The target was a four-helix bundle protein from Fulvivirga sedimenti. Its site combined helical surfaces with neighboring loops, and the binder was a nanobody.

Target sequence: MIEDKSLVGIKAKEFAIAAVRVYKNELLTKKEFIMSKQFLRSSTSIGANISEATGSYSRKDFSNKISIAYKEARESLYWLDLLHETGYITQTDFKALQETLVQINKMLFAILRSTHFGKAENKSTTDY

Starting nanobody: EVQLVESGGGLVQAGGSLRLSCVASGITISSNVLAWYRQPPGNERDWVATIADDITIYADSVKGRFTVSRDNAKNTLYLQMNSLEPEDTATYYCWDANNEIWGQGTLVTVSS

Co-folded model of the target and the binder:
């Protein structure tokens, strides 16, 4: 319930569903299994980490989970771009996935920034 | 024109309560990441609270005393401040992280 109400959580779930469908329709049929595994792992982890963040009981735990989601979203963009540039994903599906992922990245960054105006180093001091 | 306008600040004795409002015009804030910051006299702005839809989170110094909320129908962000302490004295700003827009601030003074 909580995870499905936030806009960023909803977008992350939509992205994960779309990534799975692209895997089934384009990557699996082209027998691409190596980059696809990385793409699916990172793509489905975005929403999972957002969901864990909404259950956090401390600012440190919340920021850490959102930071992980942000890193996974940036990794997903890397794999998406690579899969497209190597001809595994159509331009239409690439553009749709990219637009959603950019929105997710902007929202996650806004959340992280909203807690650390002028003090971006705090994220790295709470890592690990 | 796009702006955020805070109100509700004032003088209050320690232990008292205030409710701040931040009204947005020229933009819709319903899906945005919004925050409250405060700037104590002679200091930098410090983060107070963030709201993103149903997600709320607070600075440790205000947790349990402050509550952030939003009324999307009124395009307004709120900060309910209870059990105020002199250290809460600051100018309070609302921040729309999506559009990177600050309000002009409302002064809260907590006297002992």
């Amino acid at each position: 319930m909580i995870e499905d109400k936030s806009l960023v959580g909803i977008k992350a779930k939509e992205f994960a569903i779309a990534a799975v469908r692209v895997y089934k329709n384009e990557l699996l049929t082209k027998k691409e299994f190596i980059m696809s595994k990385q793409f699916l792992r990172s793509s489905t982890s975005i929403g999972a980490n957002i969901s864990e963040a909404t259950g956090s009981y401390s600012r440190k735990d919340f920021s850490n989970k959102i930071s992980i989601a942000y890193k996974e979203a940036r990794e997903s963009l890397y794999w998406l771009d690579l899969l497209h540039e190597t001809g595994y994903i159509t331009q239409t599906d690439f553009k749709a996935l990219q637009e959603t992922l950019v929105q997710i990245n902007k929202m996650l960054f806004a959340i992280l920034r909203s807690t650390h105006f002028g003090k971006a180093e705090n994220k790295s001091t709470t890592d690990y | 024109e796009v702006q955020l306008v805070e109100s509700g600040g004032g003088l209050v004795q320690a232990g008292g309560s205030l409710r701040l409002s931040c009204v947005a015009s020229g933009i819709t804030i319903s899906s945005n990441v919004l925050a409250w910051y405060r700037q104590p006299p002679g200091n930098e702005r410090d983060w107070v609270a963030t709201i993103a839809d149903d997600i709320t989170i607070y600075a440790d110094s205000v947790k349990g005393r402050f509550t952030v909320s939003r009324d999307n129908a009124k395009n307004t962000l709120y900060l309910q401040m209870n059990s105020l302490e002199p250290e809460d004295t600051a100018t309070y700003y609302c921040w729309d992280a999506n559009n990177e827009i600050w309000g002009q601030g409302t002064l809260v003074t907590v006297s002992s």

None of these binders was made or assayed; structures and outcomes alike were computed. Numbering runs sequentially along each chain, without an antibody scheme.

Initially, the nanobody's CDR2 lay against target Ser6, Leu7, Thr54 and Phe62. CDR1 and CDR3 met the target helix around Ala110, while framework Tyr37 and Trp102 rested against target Phe117.

Trial 1 was T50I in CDR2, where the threonine hydrogen-bonded to target Ser114. With T50I, the predicted association deteriorated. No reliable pose emerged, but losing the hydroxyl plausibly left Ser114 short of a polar partner.

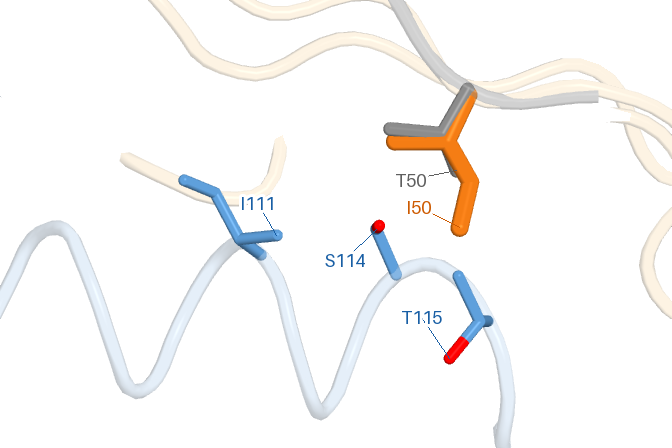
T50I on the earlier pose, with the old side chain gray, the new one orange, and target Ile111, Ser114 and Thr115 blue. The close-ups each come from a single predicted structure, whose polar contacts are dashed; the discussion ignores those that don't recur across predictions.

Trial 2 combined D53K/I55M/A97Q. Binder Asp53 had hydrogen-bonded to the target's Leu7 backbone, Ile55 had touched target Ser6, Thr54 and Phe62, and Ala97 had met target Ala110 and Ser114. The computed verdict was an impaired binder. The variant could not be placed reliably, and no single mutation could be blamed.

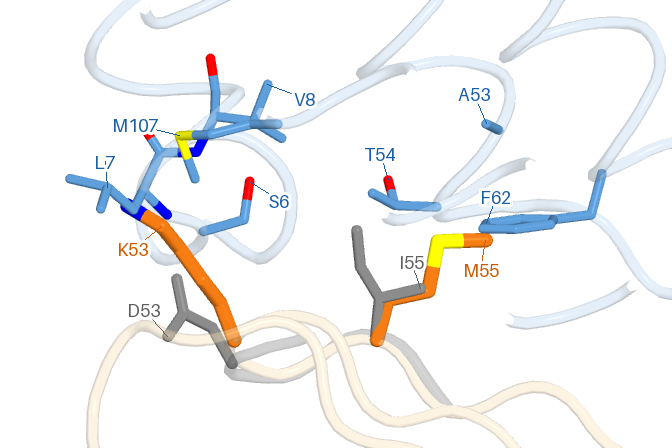
I55M and D53K on the earlier pose, near target Ser6, Leu7, Thr54 and Phe62.

Trial 3 was N98L in CDR3, where the asparagine only grazed target Ala110. According to the prediction, N98L made the binder better at holding the target, and it was kept. Leu98 packed against target Lys106 and Ala110, probably because its nonpolar surface suited the lysine's hydrocarbon stem and the alanine's methyl. Target Arg113 also gained a hydrogen bond with the binder's Ala97 backbone and contact with binder Glu100.

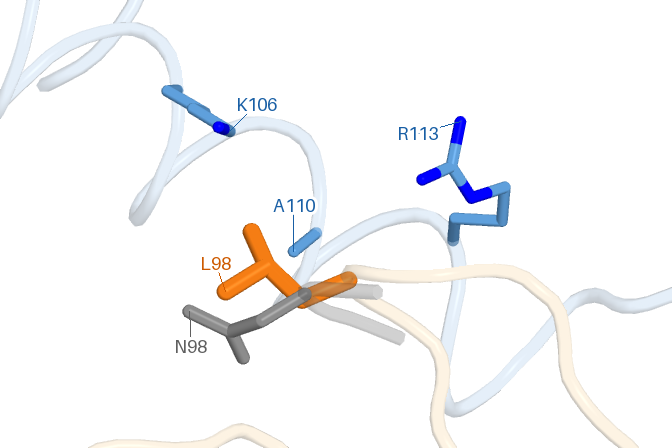
N98L with target Lys106, Ala110 and Arg113.

Trial 4 paired I55L/E100D. Binder Ile55 lay against target Thr54 and Phe62, and Glu100 formed a salt bridge with target Arg113. The pair was expected to improve binding and was carried forward. Leu55 kept the same partners, while the shorter Asp100 lost the bridge. Leucine may have fitted better, but the contacts did not explain the gain.

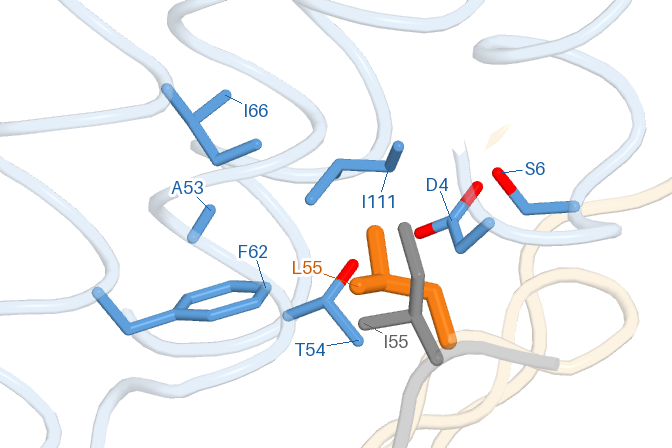
I55L with target Ser6, Thr54, Phe62 and Ile66.

Trial 5 was A35P in CDR1, at an alanine just within reach of target Ser114. With A35P, the modelled association weakened. Proline made fuller contact with Ser114, so the cost may have come from its constrained backbone and missing amide hydrogen.

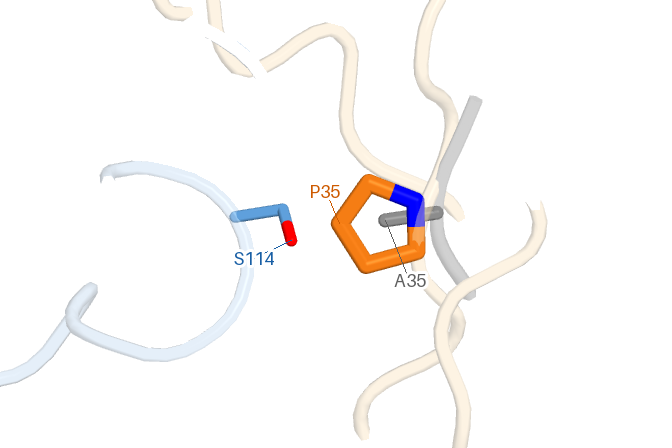
A35P beside target Ser114.

Trial 6 combined D53A/D54E/L98S. Binder Asp53 engaged target Ser6 and Leu7, Asp54 touched target Lys5, and Leu98 covered target Lys106 and Ala110. The predicted verdict was an impaired binder. Ala53 lost Leu7, Glu54 retained Lys5, and Ser98 only brushed Ala110. These losses apparently outweighed a new salt bridge from binder Asp100 to target Arg113.

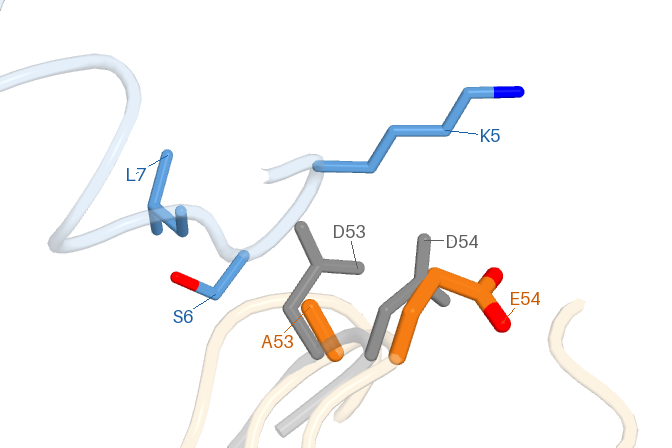
D53A and D54E with target Lys5, Ser6 and Leu7.

Trial 7 was W95H in CDR3, where tryptophan spanned target Arg113, Ser114 and Phe117. According to the prediction, the binder became worse at holding the target. His95 made no lasting contact, and binder Tyr37 lost its hydrogen bonds to the backbone of target His116 and Phe117. The larger ring probably both filled this space and steadied neighboring contacts.

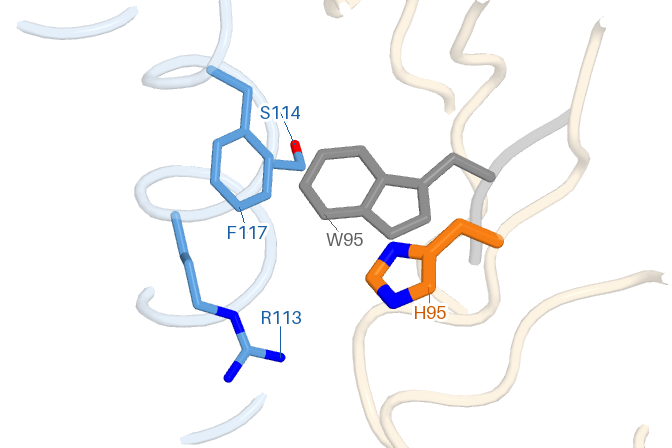
W95H with target Arg113, Ser114 and Phe117.

Trial 8 was S30L in CDR1, where serine skimmed target Leu7. S30L was expected to improve binding and joined the best design so far. Leu30 had no persistent target contact, although binder Tyr37 gained packing with target Ser114, and Asp100 with target Arg113. Any benefit appeared indirect.

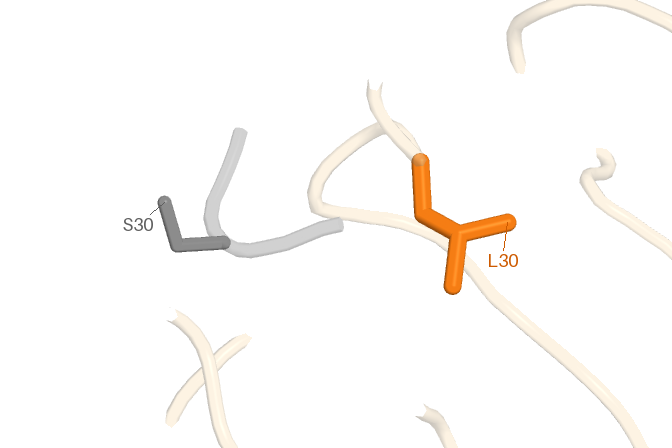
S30L with the old binder laid onto the new pose and no target residue near enough to draw.

Trial 9 combined L55R/I57A/L98Q. Binder Leu55 touched target Ser6, Thr54 and Phe62; Ile57 touched target Tyr57, Ser58 and Phe62; and Leu98 touched target Lys106 and Ala110. With these mutations, the predicted association deteriorated sharply. No dependable pose remained. Stripping away so much hydrophobic surface at once was a likely cause.

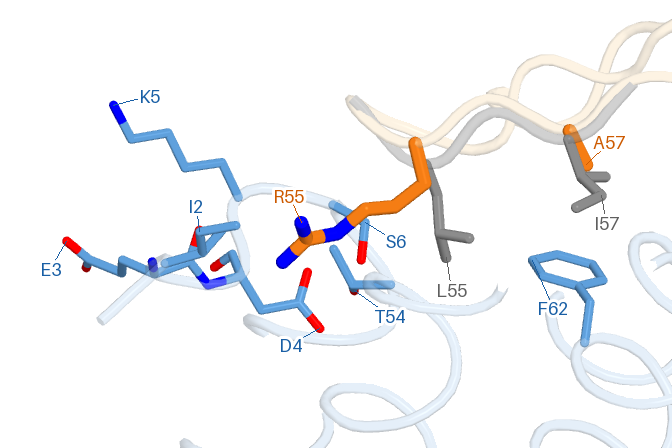
L55R and I57A on the earlier pose, near target Ser6, Thr54 and Phe62.

Trial 10 was D53G, at an aspartate that touched target Ser6 and hydrogen-bonded to the Leu7 backbone. The computed verdict was a roughly equivalent binder, and the mutation was set aside. Gly53 made little contact, but binder Asp54 gained a backbone-to-backbone hydrogen bond with target Asp4 and a salt bridge with Lys5, while binder Leu30 reached Asp4. Gains and losses seemingly cancelled.

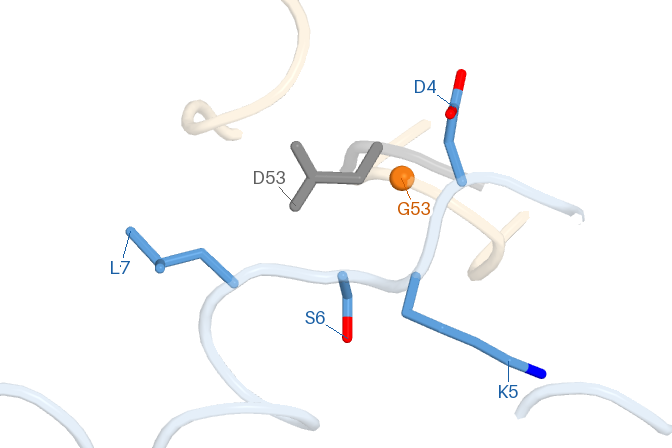
D53G with target Asp4, Lys5, Ser6 and Leu7.

Trial 11 was I57A alone, where the CDR2 isoleucine met target Tyr57, Ser58 and Phe62. According to the prediction, I57A made the binder worse at holding the target. Alanine retained only Phe62, and binder Lys63 stopped packing against target Tyr57. A methyl group was probably too short to reach that loop.

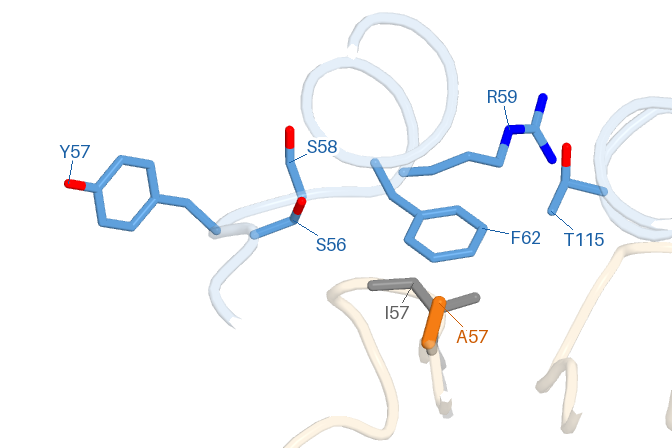
I57A with target Tyr57, Ser58, Arg59 and Phe62.

Trial 12 combined A35N/I57S/A97W. Both binder alanines sat by target Ser114, with Ala97 also bonding through its backbone to target Arg113, while Ile57 covered target Tyr57, Ser58 and Phe62. The set was expected to weaken binding greatly. No trustworthy pose was found; crowding near Ser114 and lost isoleucine packing were both possible causes.

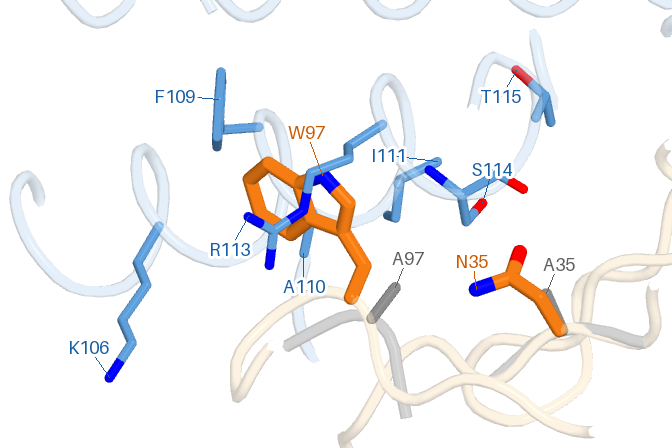
A97W and A35N on the earlier pose, near target Ala110, Arg113 and Ser114.

Trial 13 combined S31R/D53G/T56I. Binder Ser31 and Thr56 had no stable target contacts, while Asp53 engaged target Ser6 and the Leu7 backbone. With these mutations, the modelled association improved, and all three were kept. Arg31 lay against target Leu7, and Ile56 grazed target Ser56. As in trial 10, Gly53 made little contact while binder Leu30 and the Asp54 backbone engaged target Asp4. Binder Leu55 also reached target Ile50. Since D53G alone had been neutral, the gain probably needed at least one companion, perhaps arginine covering Leu7.

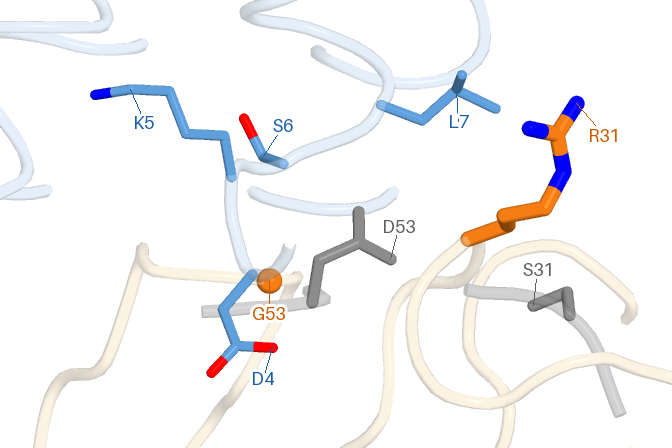
D53G and S31R with target Asp4, Lys5, Ser6 and Leu7.

Trial 14 paired V33S/D54Q. Binder Val33 rested on target Ala110 and Ile111, while Asp54 touched target Lys5 and hydrogen-bonded to the Asp4 and Ser6 backbones. The predicted verdict was a severely impaired binder. Ser33 kept only Ile111 and Gln54 only Lys5, so lost nonpolar packing and lost hydrogen bonds could both have contributed.

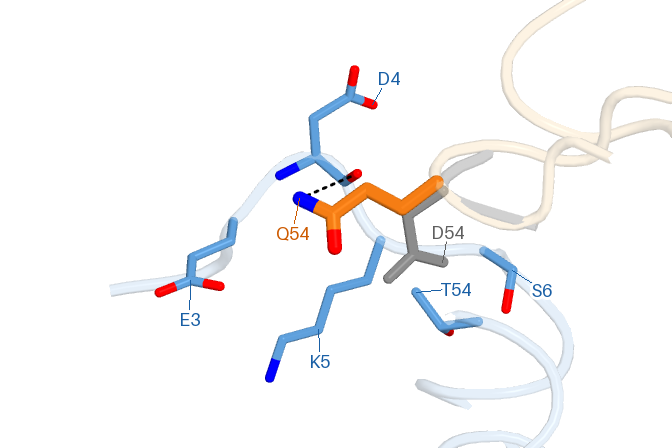
D54Q with target Asp4, Lys5 and Ser6.

Trial 15 was D54E alone, at the same aspartate beside target Asp4, Lys5 and Ser6. According to the prediction, D54E loosened the binder's hold. Glu54 kept the Asp4 bond and formed a salt bridge with Lys5, but the Ser6 bond disappeared, as did one from binder Asn72 to target Asp4. With charge unchanged, aspartate's shorter reach seemed to matter.

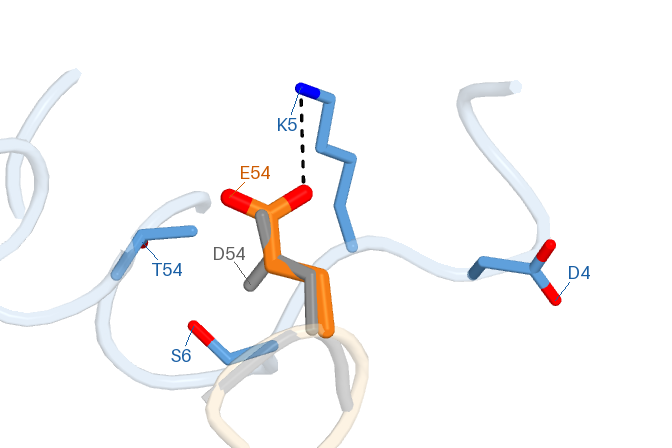
D54E with target Asp4, Lys5, Ser6 and Thr54.

Trial 16 paired R31A/I57F. Binder Arg31 covered target Leu7, and Ile57 met target Tyr57, Ser58, Arg59 and Phe62. The pair was expected to weaken binding substantially. Ala31 only brushed target Leu7 and Met107, Phe57 lost target Tyr57, and binder Leu30 and Asn72 let go of target Asp4. Either uncovering Leu7 or accommodating the ring might have shifted the interface.

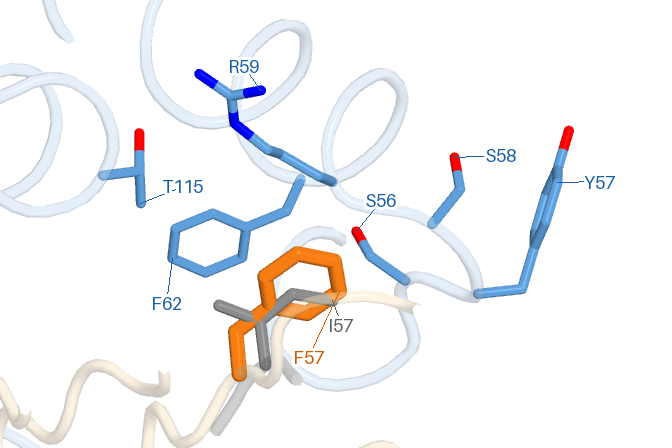
I57F with target Tyr57, Ser58, Arg59 and Phe62.

Trial 17 was A52M in CDR2, where alanine sat against target Ile111. With A52M, the computed association deteriorated sharply. Methionine added target Met107, but binder Ile57 lost target Tyr57, Asn72 lost target Asp4, and Leu98 lost target Lys106. Such scattered losses suggested that the longer side chain wedged the surfaces apart.

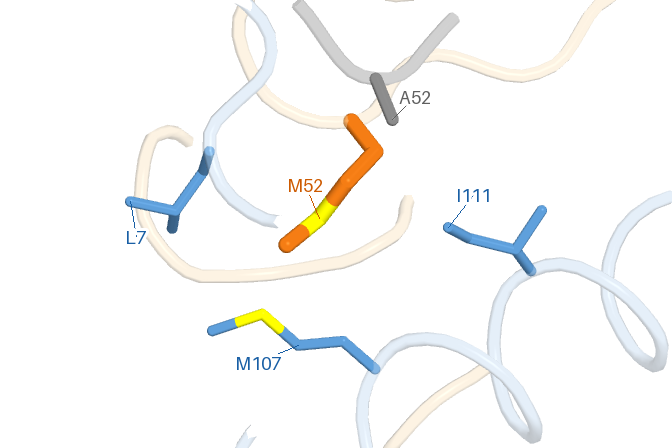
A52M with target Leu7, Met107 and Ile111.

The best design overall came from trial 13 and carried S30L/S31R/D53G/I55L/T56I/N98L/E100D. It was predicted to bind far better than the starting nanobody, with a confidently modelled interface.

Final nanobody: EVQLVESGGGLVQAGGSLRLSCVASGITILRNVLAWYRQPPGNERDWVATIAGDLIIYADSVKGRFTVSRDNAKNTLYLQMNSLEPEDTATYYCWDALNDIWGQGTLVTVSS

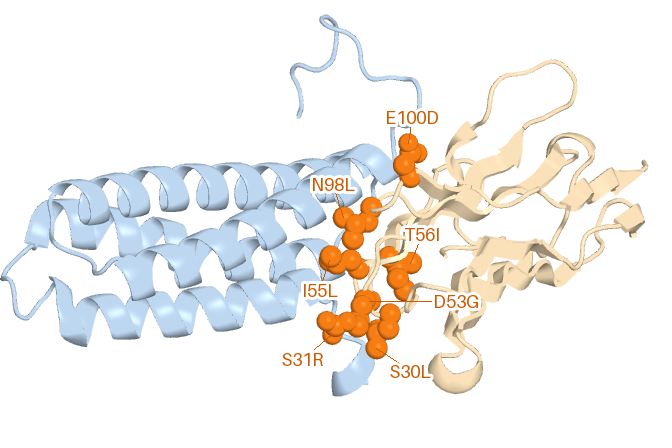
The final complex, with the target pale blue, the binder pale orange, and side chains changed from the start as orange spheres.

Along the target's last helix and the loop after it, the predictions favored nonpolar packing from binder Val33 and Leu98, a large aromatic at Trp95, and a small side chain at Ala52. Binder Thr50 and Tyr37 supplied hydroxyls for hydrogen bonds around target Ser114. Near target Phe62, the preferred binder residues were the aliphatic Leu55 and Ile57. At the target's Asp4 to Leu7 stretch, the predictions favored the binder's short Asp54, along with Leu30 and the jointly introduced Arg31, Gly53 and Ile56.

They disfavored bulk at binder position 52, proline at 35, isoleucine at 50, a longer side chain at 54, and smaller ones at 57 or 95. Added salt bridges did not reliably help predicted binding; close fit and preserved hydrogen bonds to the target's backbone appeared to count for more.